# Tuning a minibinder against a peroxiredoxin

The surface this binder covers is made mostly of loops, where exposed hydrophobic side chains sit among arginines, a glutamate and a lysine from a neighbouring strand. It belongs to a thioredoxin-dependent peroxiredoxin from Actinomycetota, an enzyme that reduces peroxides. Nothing here is measured: structures and binding outcomes alike are computational predictions.

Target sequence: MKQGDLAPDFTLPDDTGTPRSLSDLLADGPVVLFFYPAAMTSGCTAESCHFRDLAAEFAEAGAQRVGISPDTVDRQAEFSAAHGFDYPLLSDPDGTVARLFDVRRRFGPLLTRRQTFVIDTDRTVLAVIKSELRMSVHADEALKALRARA

Starting binder, 91 residues: SRKEYERVVDRLVKGFKKLGVKDEKTMRRKLRELEPYGRLMAKFADKLERAIAAGEKKLLREVKKVMENAMKSDSEDDREDFLASLDLFAQ

Predicted complex (target, then binder):
């Protein structure tokens, strides 16, 4: 998946069990969809907390933050409750959406790559951020891409 | 520093050669690409050396496999997959 591609639509339950589709979310503005390997790990926590801490900046940009991982709905709910996330965490336990976005790893013990997609309201991918170890770049570069949109 | 990181690369190459990883030129190139993560790589070098000394065969087979897969590709995605595996092994 690269900049300029059309993001595939999908529907997944969030951390409350509520079905969320990409197309429905996009009716309210651009979506920053960030994939992470596993809830409650230090890296995923740092990344997700940074997205939380930038709530005002994303709101000012008119964009929504949406996390996604192979964790179950219950595990995402625990993760959200532990850190007070104010955005939905989607559960993709069979990796169906991860495969649609080409974020499954080719090798190593972890299955899902840490990648972030900035998706415009027409499902155009505005940016793809790829970093396994630099947790702050996902939210920071997503904001830069959103601000450049204007 | 770059000189400090080159010493880490030397340690890692020595360790991987003990595991039977071939093609030292490609190995050095791949490891040099990770200079921005020098502190992680130093921690991984410590772990690799201890695992070799302790004879941790299952871990060393996995580490060898990850290195050999990383050496077969120049893609950004595979470089990030390599980093993720090294971070996990260094924990």
């Amino acid at each position: 998946m690269k900049q300029g591609d059309l993001a595939p639509d999908f529907t997944l339950p969030d951390d409350t069990g509520t079905p969320r589709s990409l197309s429905d979310l996009l009716a309210d503005g651009p979506v920053v969809l960030f994939f992470y390997p596993a809830a409650m790990t230090s890296g995923c926590t740092a990344e997700s907390c940074h997205f939380r801490d930038l709530a005002a900046e994303f709101a000012e940009a008119g964009a929504q933050r949406v996390g996604i991982s192979p964790d179950t709905v219950d595990r995402q709910a625990e993760f959200s409750a532990a850190h007070g996330f104010d955005y939905p965490l989607l559960s993709d336990p069979d990796g169906t959406v991860a495969r649609l976005f080409d974020v499954r790893r080719r090798f190593g013990p972890l299955l899902t790559r840490r990648q972030t997609f900035v998706i415009d309201t027409d499902r155009t991918v505005l940016a793809v951020i790829k970093s396994e170890l630099r947790m702050s770049v996902h939210a920071d570069e997503a904001l830069k891409a959103l601000r450049a949109r204007a | 520093s770059r000189k400090e990181y080159e010493r880490v690369v030397d340690r890692l190459v020595k360790g991987f050669k003990k595991l039977g990883v071939k093609d030292e030129k490609t190995m050095r190139r791949k490891l040099r690409e990770l200079e921005p993560y020098g502190r992680l790589m130093a921690k991984f070098a410590d772990k690799l050396e201890r695992a070799i000394a302790a004879g941790e065969k299952k871990l060393l087979r996995e580490v060898k496999k990850v290195m050999e897969n990383a050496m077969k590709s120049d893609s950004e995605d595979d470089r990030e997959d390599f980093l993720a595996s090294l971070d996990l092994f260094a924990q």

The binder meets the target mainly through helix 5. Its D77, D78 and D81 form salt bridges with a basic patch made of target R105, R106, R113 and K130. Binder V66, N69 and F82 gather around target F107, while binder Y37, L83 and D87 lie against target L133.

Each step mutates the best design so far, called the template, and is compared with it.

## Step 1: L83V

L83V ranks worse than the starting design, which remains the template. Binder L83, in helix 5, rests against target L133. The variant cannot be placed on the target with confidence, so its contacts are unknown. Valine is shorter and less suited to a helix, and either property could contribute.

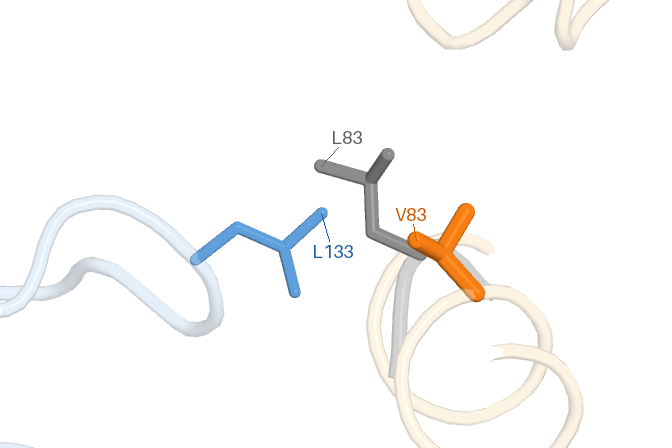
L83V beside target L133, with the old side chain in gray, the new one in orange and the target in blue. Only one of the repeated predictions is pictured each time, with dashes for its possible hydrogen bonds; the text goes by what most predictions agree on, which may be fewer bonds.

## Step 2: V66M/A84G

The pair V66M/A84G scores below the template and is dropped. In helix 4, binder V66 sits against target F107, whereas methionine only grazes F107, G108 and P109. In helix 5, A84 leans on target E132, whereas glycine hardly reaches E132 or R105.

Some contacts appear elsewhere, but binder D77 loses its hold on target R113 and Q115. Looser packing or glycine's flexibility may be responsible, and the two mutations cannot be judged separately.

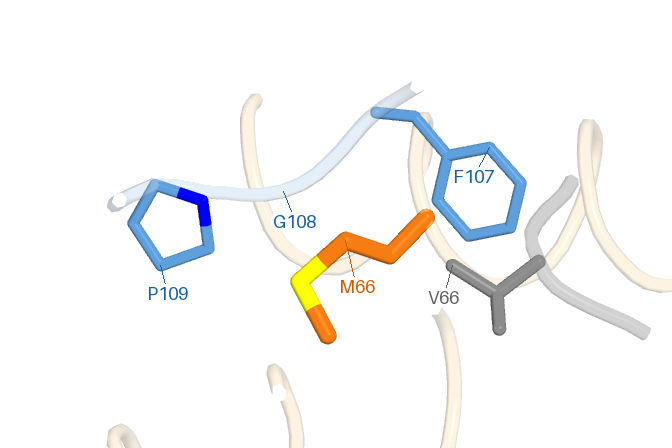
V66M with target F107, G108 and P109.

## Step 3: L88H

L88H ranks far better and becomes the template. Leucine at this position, late in helix 5, contacts target P109. Histidine reaches both P109 and L110, and the neighbouring binder F89 now settles on P109 too.

The flat, partly polar ring plausibly fits this exposed loop better than a branched hydrocarbon. The gain comes even though binder D77 and D78 give up some polar contacts, which suggests that fit along this loop matters.

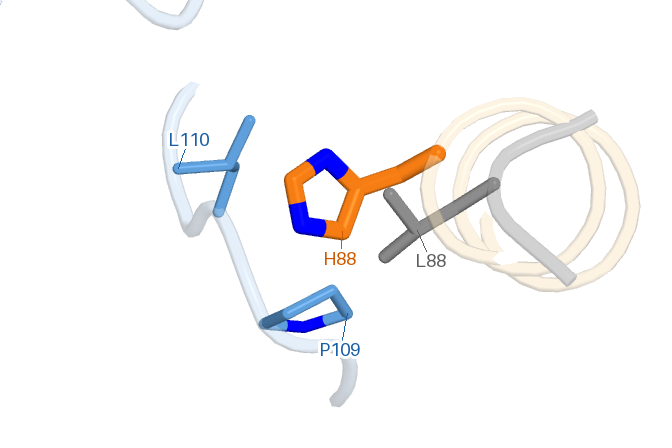
L88H with target P109 and L110.

## Step 4: F89Y

With F89Y, the design scores about level with the template, so F89 stays. Either ring lies against target P109 from helix 5, although binder H88 loses touch with target L110 in the variant. The added hydroxyl seems to be tolerated without offering anything useful.

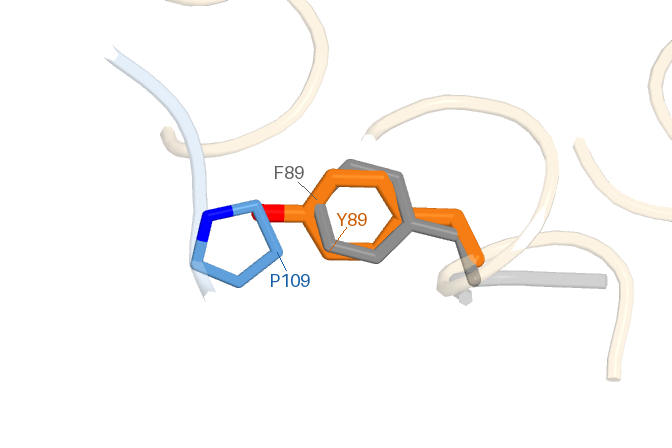
F89Y with target P109.

## Step 5: Q91N

Q91N is inferior by the score and is not kept. Q91, the binder's last residue, brushes target S42, while the shorter asparagine finds no lasting partner. Binder H88 also loses target L110, but D77, D78 and E80 gain polar contacts. Since the L110 contact vanishes without penalty in step 4, these changes do not clearly explain the result.

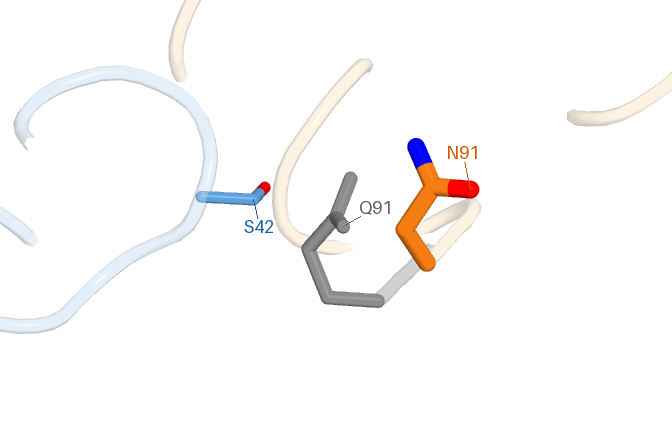
Q91N with target S42.

## Step 6: L83F

L83F scores far below the template, and leucine stays. Phenylalanine lies against target E132 instead of L133. Binder A84 loses its own contact with E132, and binder D87 comes away from L133.

The larger ring appears to disturb the seating of this part of helix 5. With the smaller valine also unfavourable, position 83 seems to need leucine's particular size and shape.

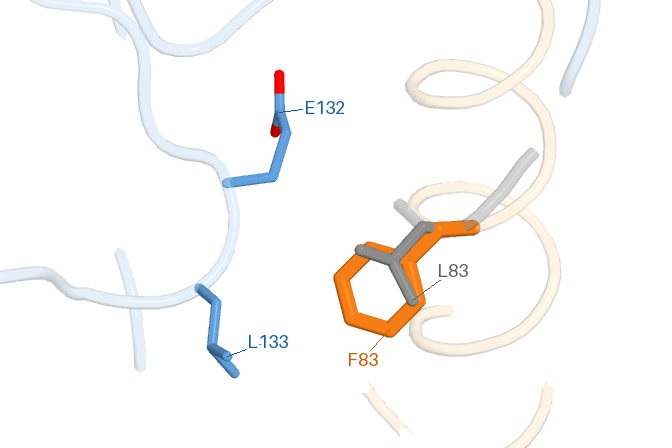
L83F with target E132 and L133.

## Step 7: F82Y

F82Y ranks far worse and is discarded. Both side chains meet target F107 from helix 5, so the contacts alone do not explain the drop. One possibility is that the hydroxyl enters a tight, nonpolar space without a hydrogen-bond partner. The same substitution makes little difference at position 89, so its cost depends on the surroundings.

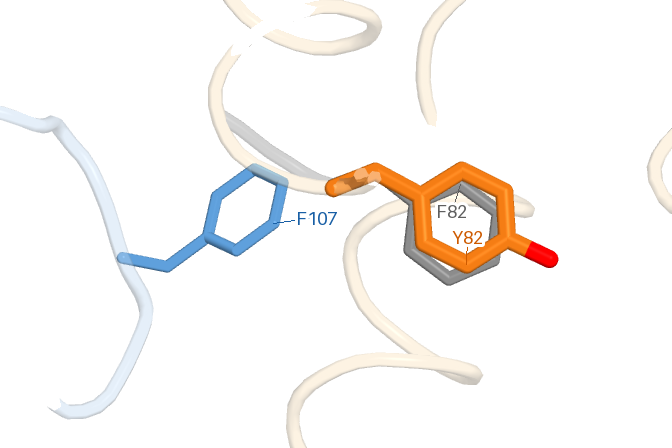
F82Y with target F107.

## Step 8: D87R/Q91M

Together, D87R/Q91M score far below the template, which is retained. Arginine keeps the contact that D87 makes from helix 5 to target L133, but brings a positive charge close to target R114. At the binder's tip, methionine loses the light touch of Q91 on target S42.

Charge repulsion is a reasonable suspect on such a basic surface. However, changing Q91 alone is costly in step 5, so either mutation could contribute.

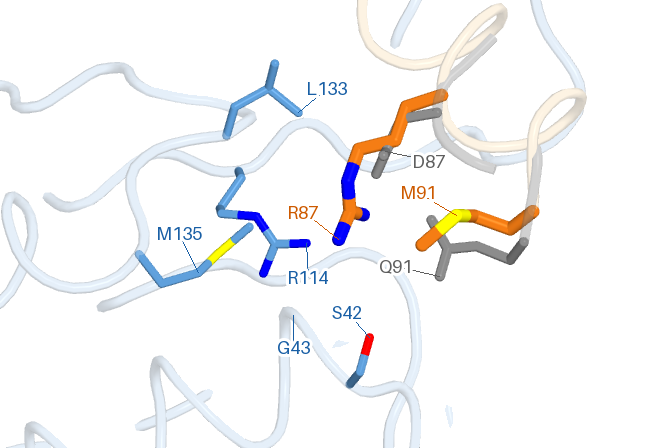
D87R/Q91M with target S42, G43, R114, L133 and M135.

## Step 9: E80N

E80N is superior by the score and joins L88H in the template. In the previous template, this helix 5 glutamate only skims target R105 and E132. Asparagine rests against E132. Binder D77 also regains its hydrogen bond to target Q115 and its salt bridge to K130, and binder A70 reaches target F107.

A likely reading is that a short, neutral amide sits more comfortably beside the target's glutamate than another acid does.

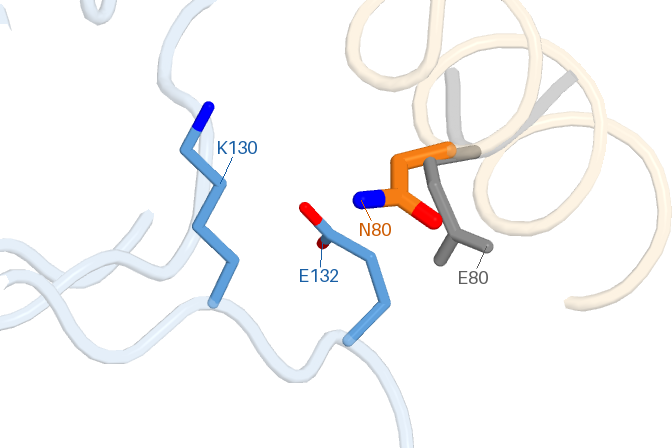
E80N with target K130 and E132.

## Step 10: T26I

T26I leaves the ranking essentially unchanged and is not carried forward. Position 26 lies in helix 2, where neither threonine nor isoleucine makes a persistent contact with the target. A neutral result fits a site away from the interface.

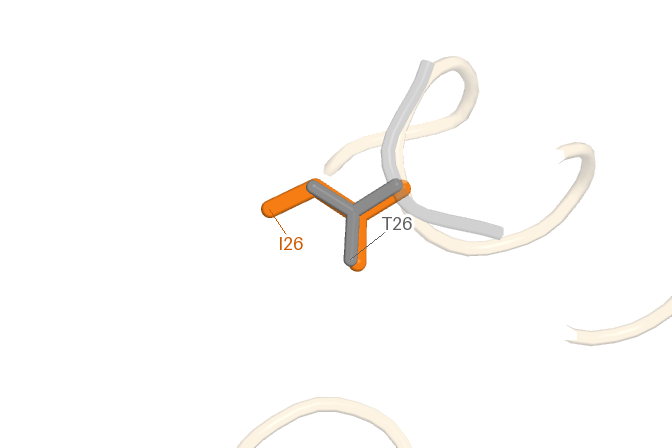
T26I, with no target residue near enough to be drawn.

## Step 11: N69A

N69A scores on a par with the template, so N69 remains. Alanine touches target F107 from helix 4, as asparagine does. This suggests that the amide adds little and that a small side chain is enough here.

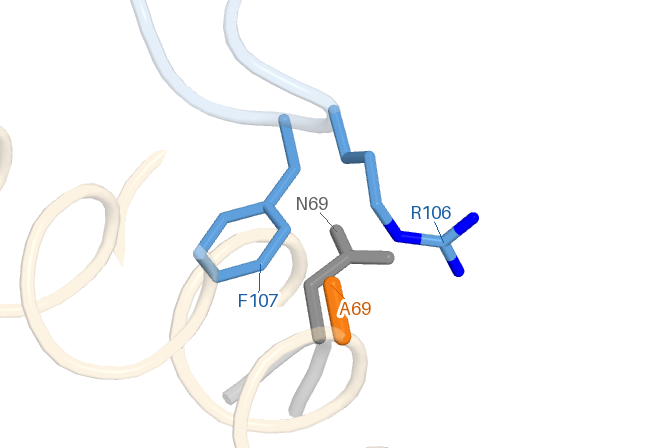
N69A with target R106 and F107.

## Step 12: N69L/N80Y

By the score, N69L/N80Y is far inferior, and neither mutation is kept. Leucine at 69 still meets target F107. Tyrosine at 80 gives up the packing on target E132 and only grazes R105. Meanwhile, binder D77 loses its hydrogen bond to target Q115 and ends up near the like charge of target D102.

The bulky tyrosine may displace helix 5, but leucine is not tested alone and could share the blame.

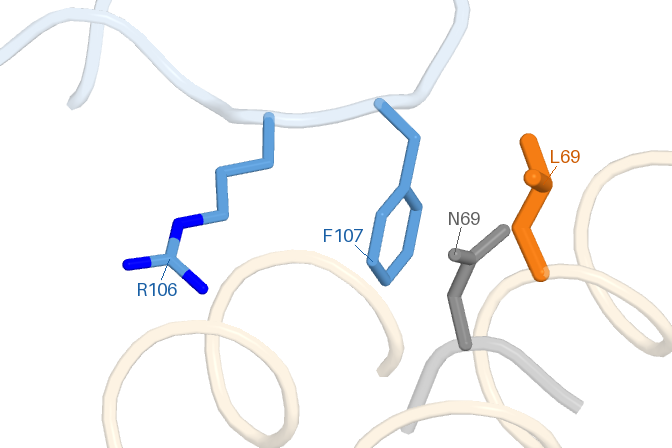
N69L with target R106 and F107.

## Step 13: D77W

D77W ranks far worse, leaving the template as it is. Early in helix 5, D77 forms salt bridges with target R113 and K130 and a hydrogen bond with Q115. Tryptophan lies against R113 and K130 but makes none of those bonds.

Binder D78 also loses contacts with target R106 and R113, N80 leaves target E132, and binder D81 comes close to that glutamate's negative charge. Bulk appears to be a poor substitute for a well-placed carboxylate.

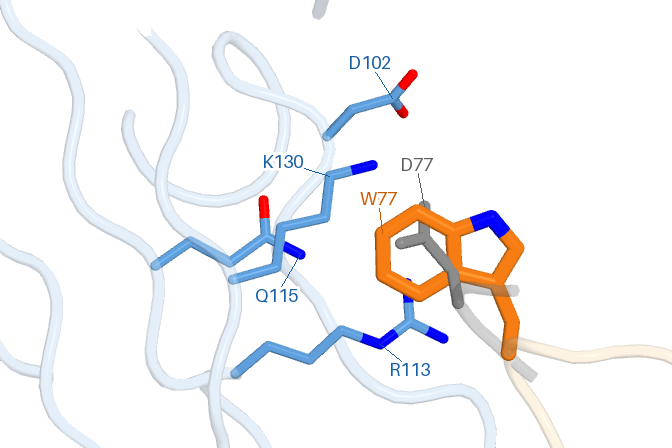
D77W with target D102, R113, Q115 and K130.

## Step 14: L40Y/D81S

L40Y/D81S scores above the template, and both mutations are carried forward. In helix 3, L40 scarcely reaches target L133, whereas tyrosine packs against it. In helix 5, D81 makes salt bridges with target R105 and R113 and a hydrogen bond to the backbone of R106. Serine trades these for a hydrogen bond to R105 while staying against R105 and F107. Binder S85 gains contact with target P109, and A70 leaves F107.

Fuller coverage of L133 may help, as may a smaller residue at 81, but neither is isolated. A design can evidently lose salt bridges and still rank better.

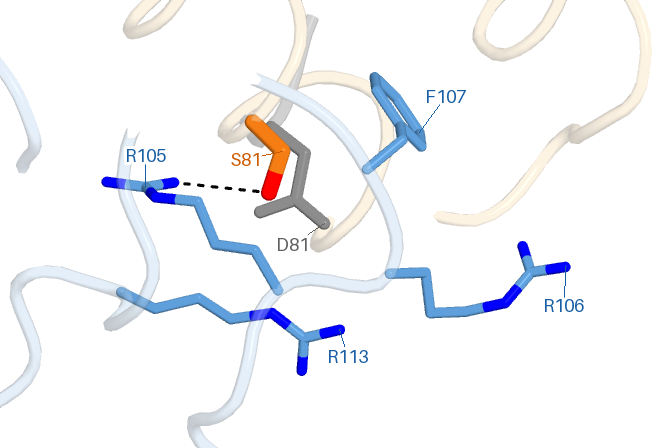
D81S with target R105, R106, F107 and R113.

## Step 15: D87E/F89S

D87E/F89S scores far below the template and is set aside. In the template, these helix 5 residues contact target L133 and P109, respectively. The variant has no reliably modelled binding position, so there are no new contacts to compare. Losing the ring against P109 could be costly, and the longer acid at 87 might also fit poorly.

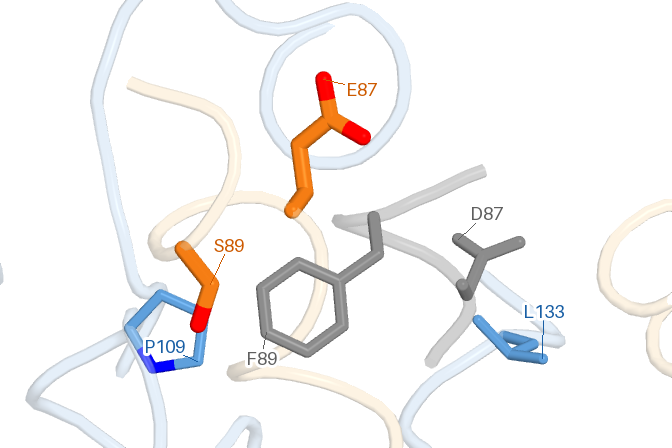
D87E/F89S laid onto the template's pose, with target P109 and L133.

## The final design: L40Y/E80N/D81S/L88H

The best design overall is the template from step 14. It ranks far better than the start, and its interface is predicted with confidence.

Final sequence: SRKEYERVVDRLVKGFKKLGVKDEKTMRRKLRELEPYGRYMAKFADKLERAIAAGEKKLLREVKKVMENAMKSDSEDDRNSFLASLDHFAQ

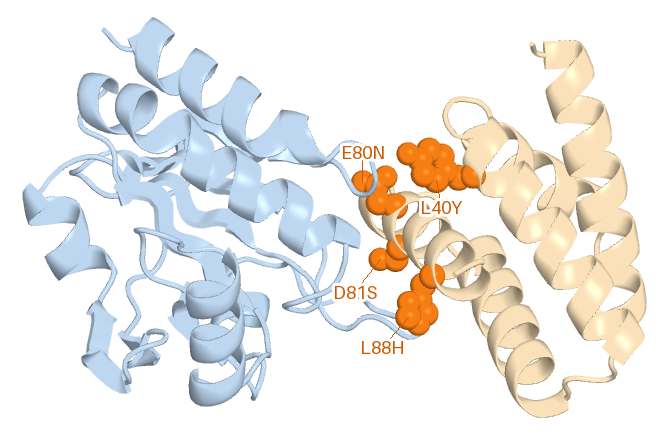
The final complex, with the target in pale blue, the binder in pale orange and the side chains that differ from the start as orange spheres.

## What this target wants from a binder

The predictions favor a helix that covers three hydrophobic spots on the target's loops. Target F107 is met by binder F82, supported by V66 and by N69, where alanine does about as well. Target L133 is met by L83, surrounded by Y37, Y40 and D87. Target P109 and L110 suit histidine at binder position 88, with an aromatic ring at 89 also covering P109.

Charge is favored in specific places. Binder D77 links target R113, K130 and Q115, with E76 and D78 adding salt bridges alongside. Near target E132, the predictions prefer neutral asparagine to glutamate at binder position 80. Serine suits position 81, at least when paired with Y40.

The predictions argue against replacing D77 with a bulky aromatic, adding a hydroxyl to F82, or exchanging L83 for valine or phenylalanine. Shortening Q91 is also unfavourable. Glycine at 84, tyrosine at 80, arginine at 87 and serine at 89 deserve caution, though each appears only in a double mutant.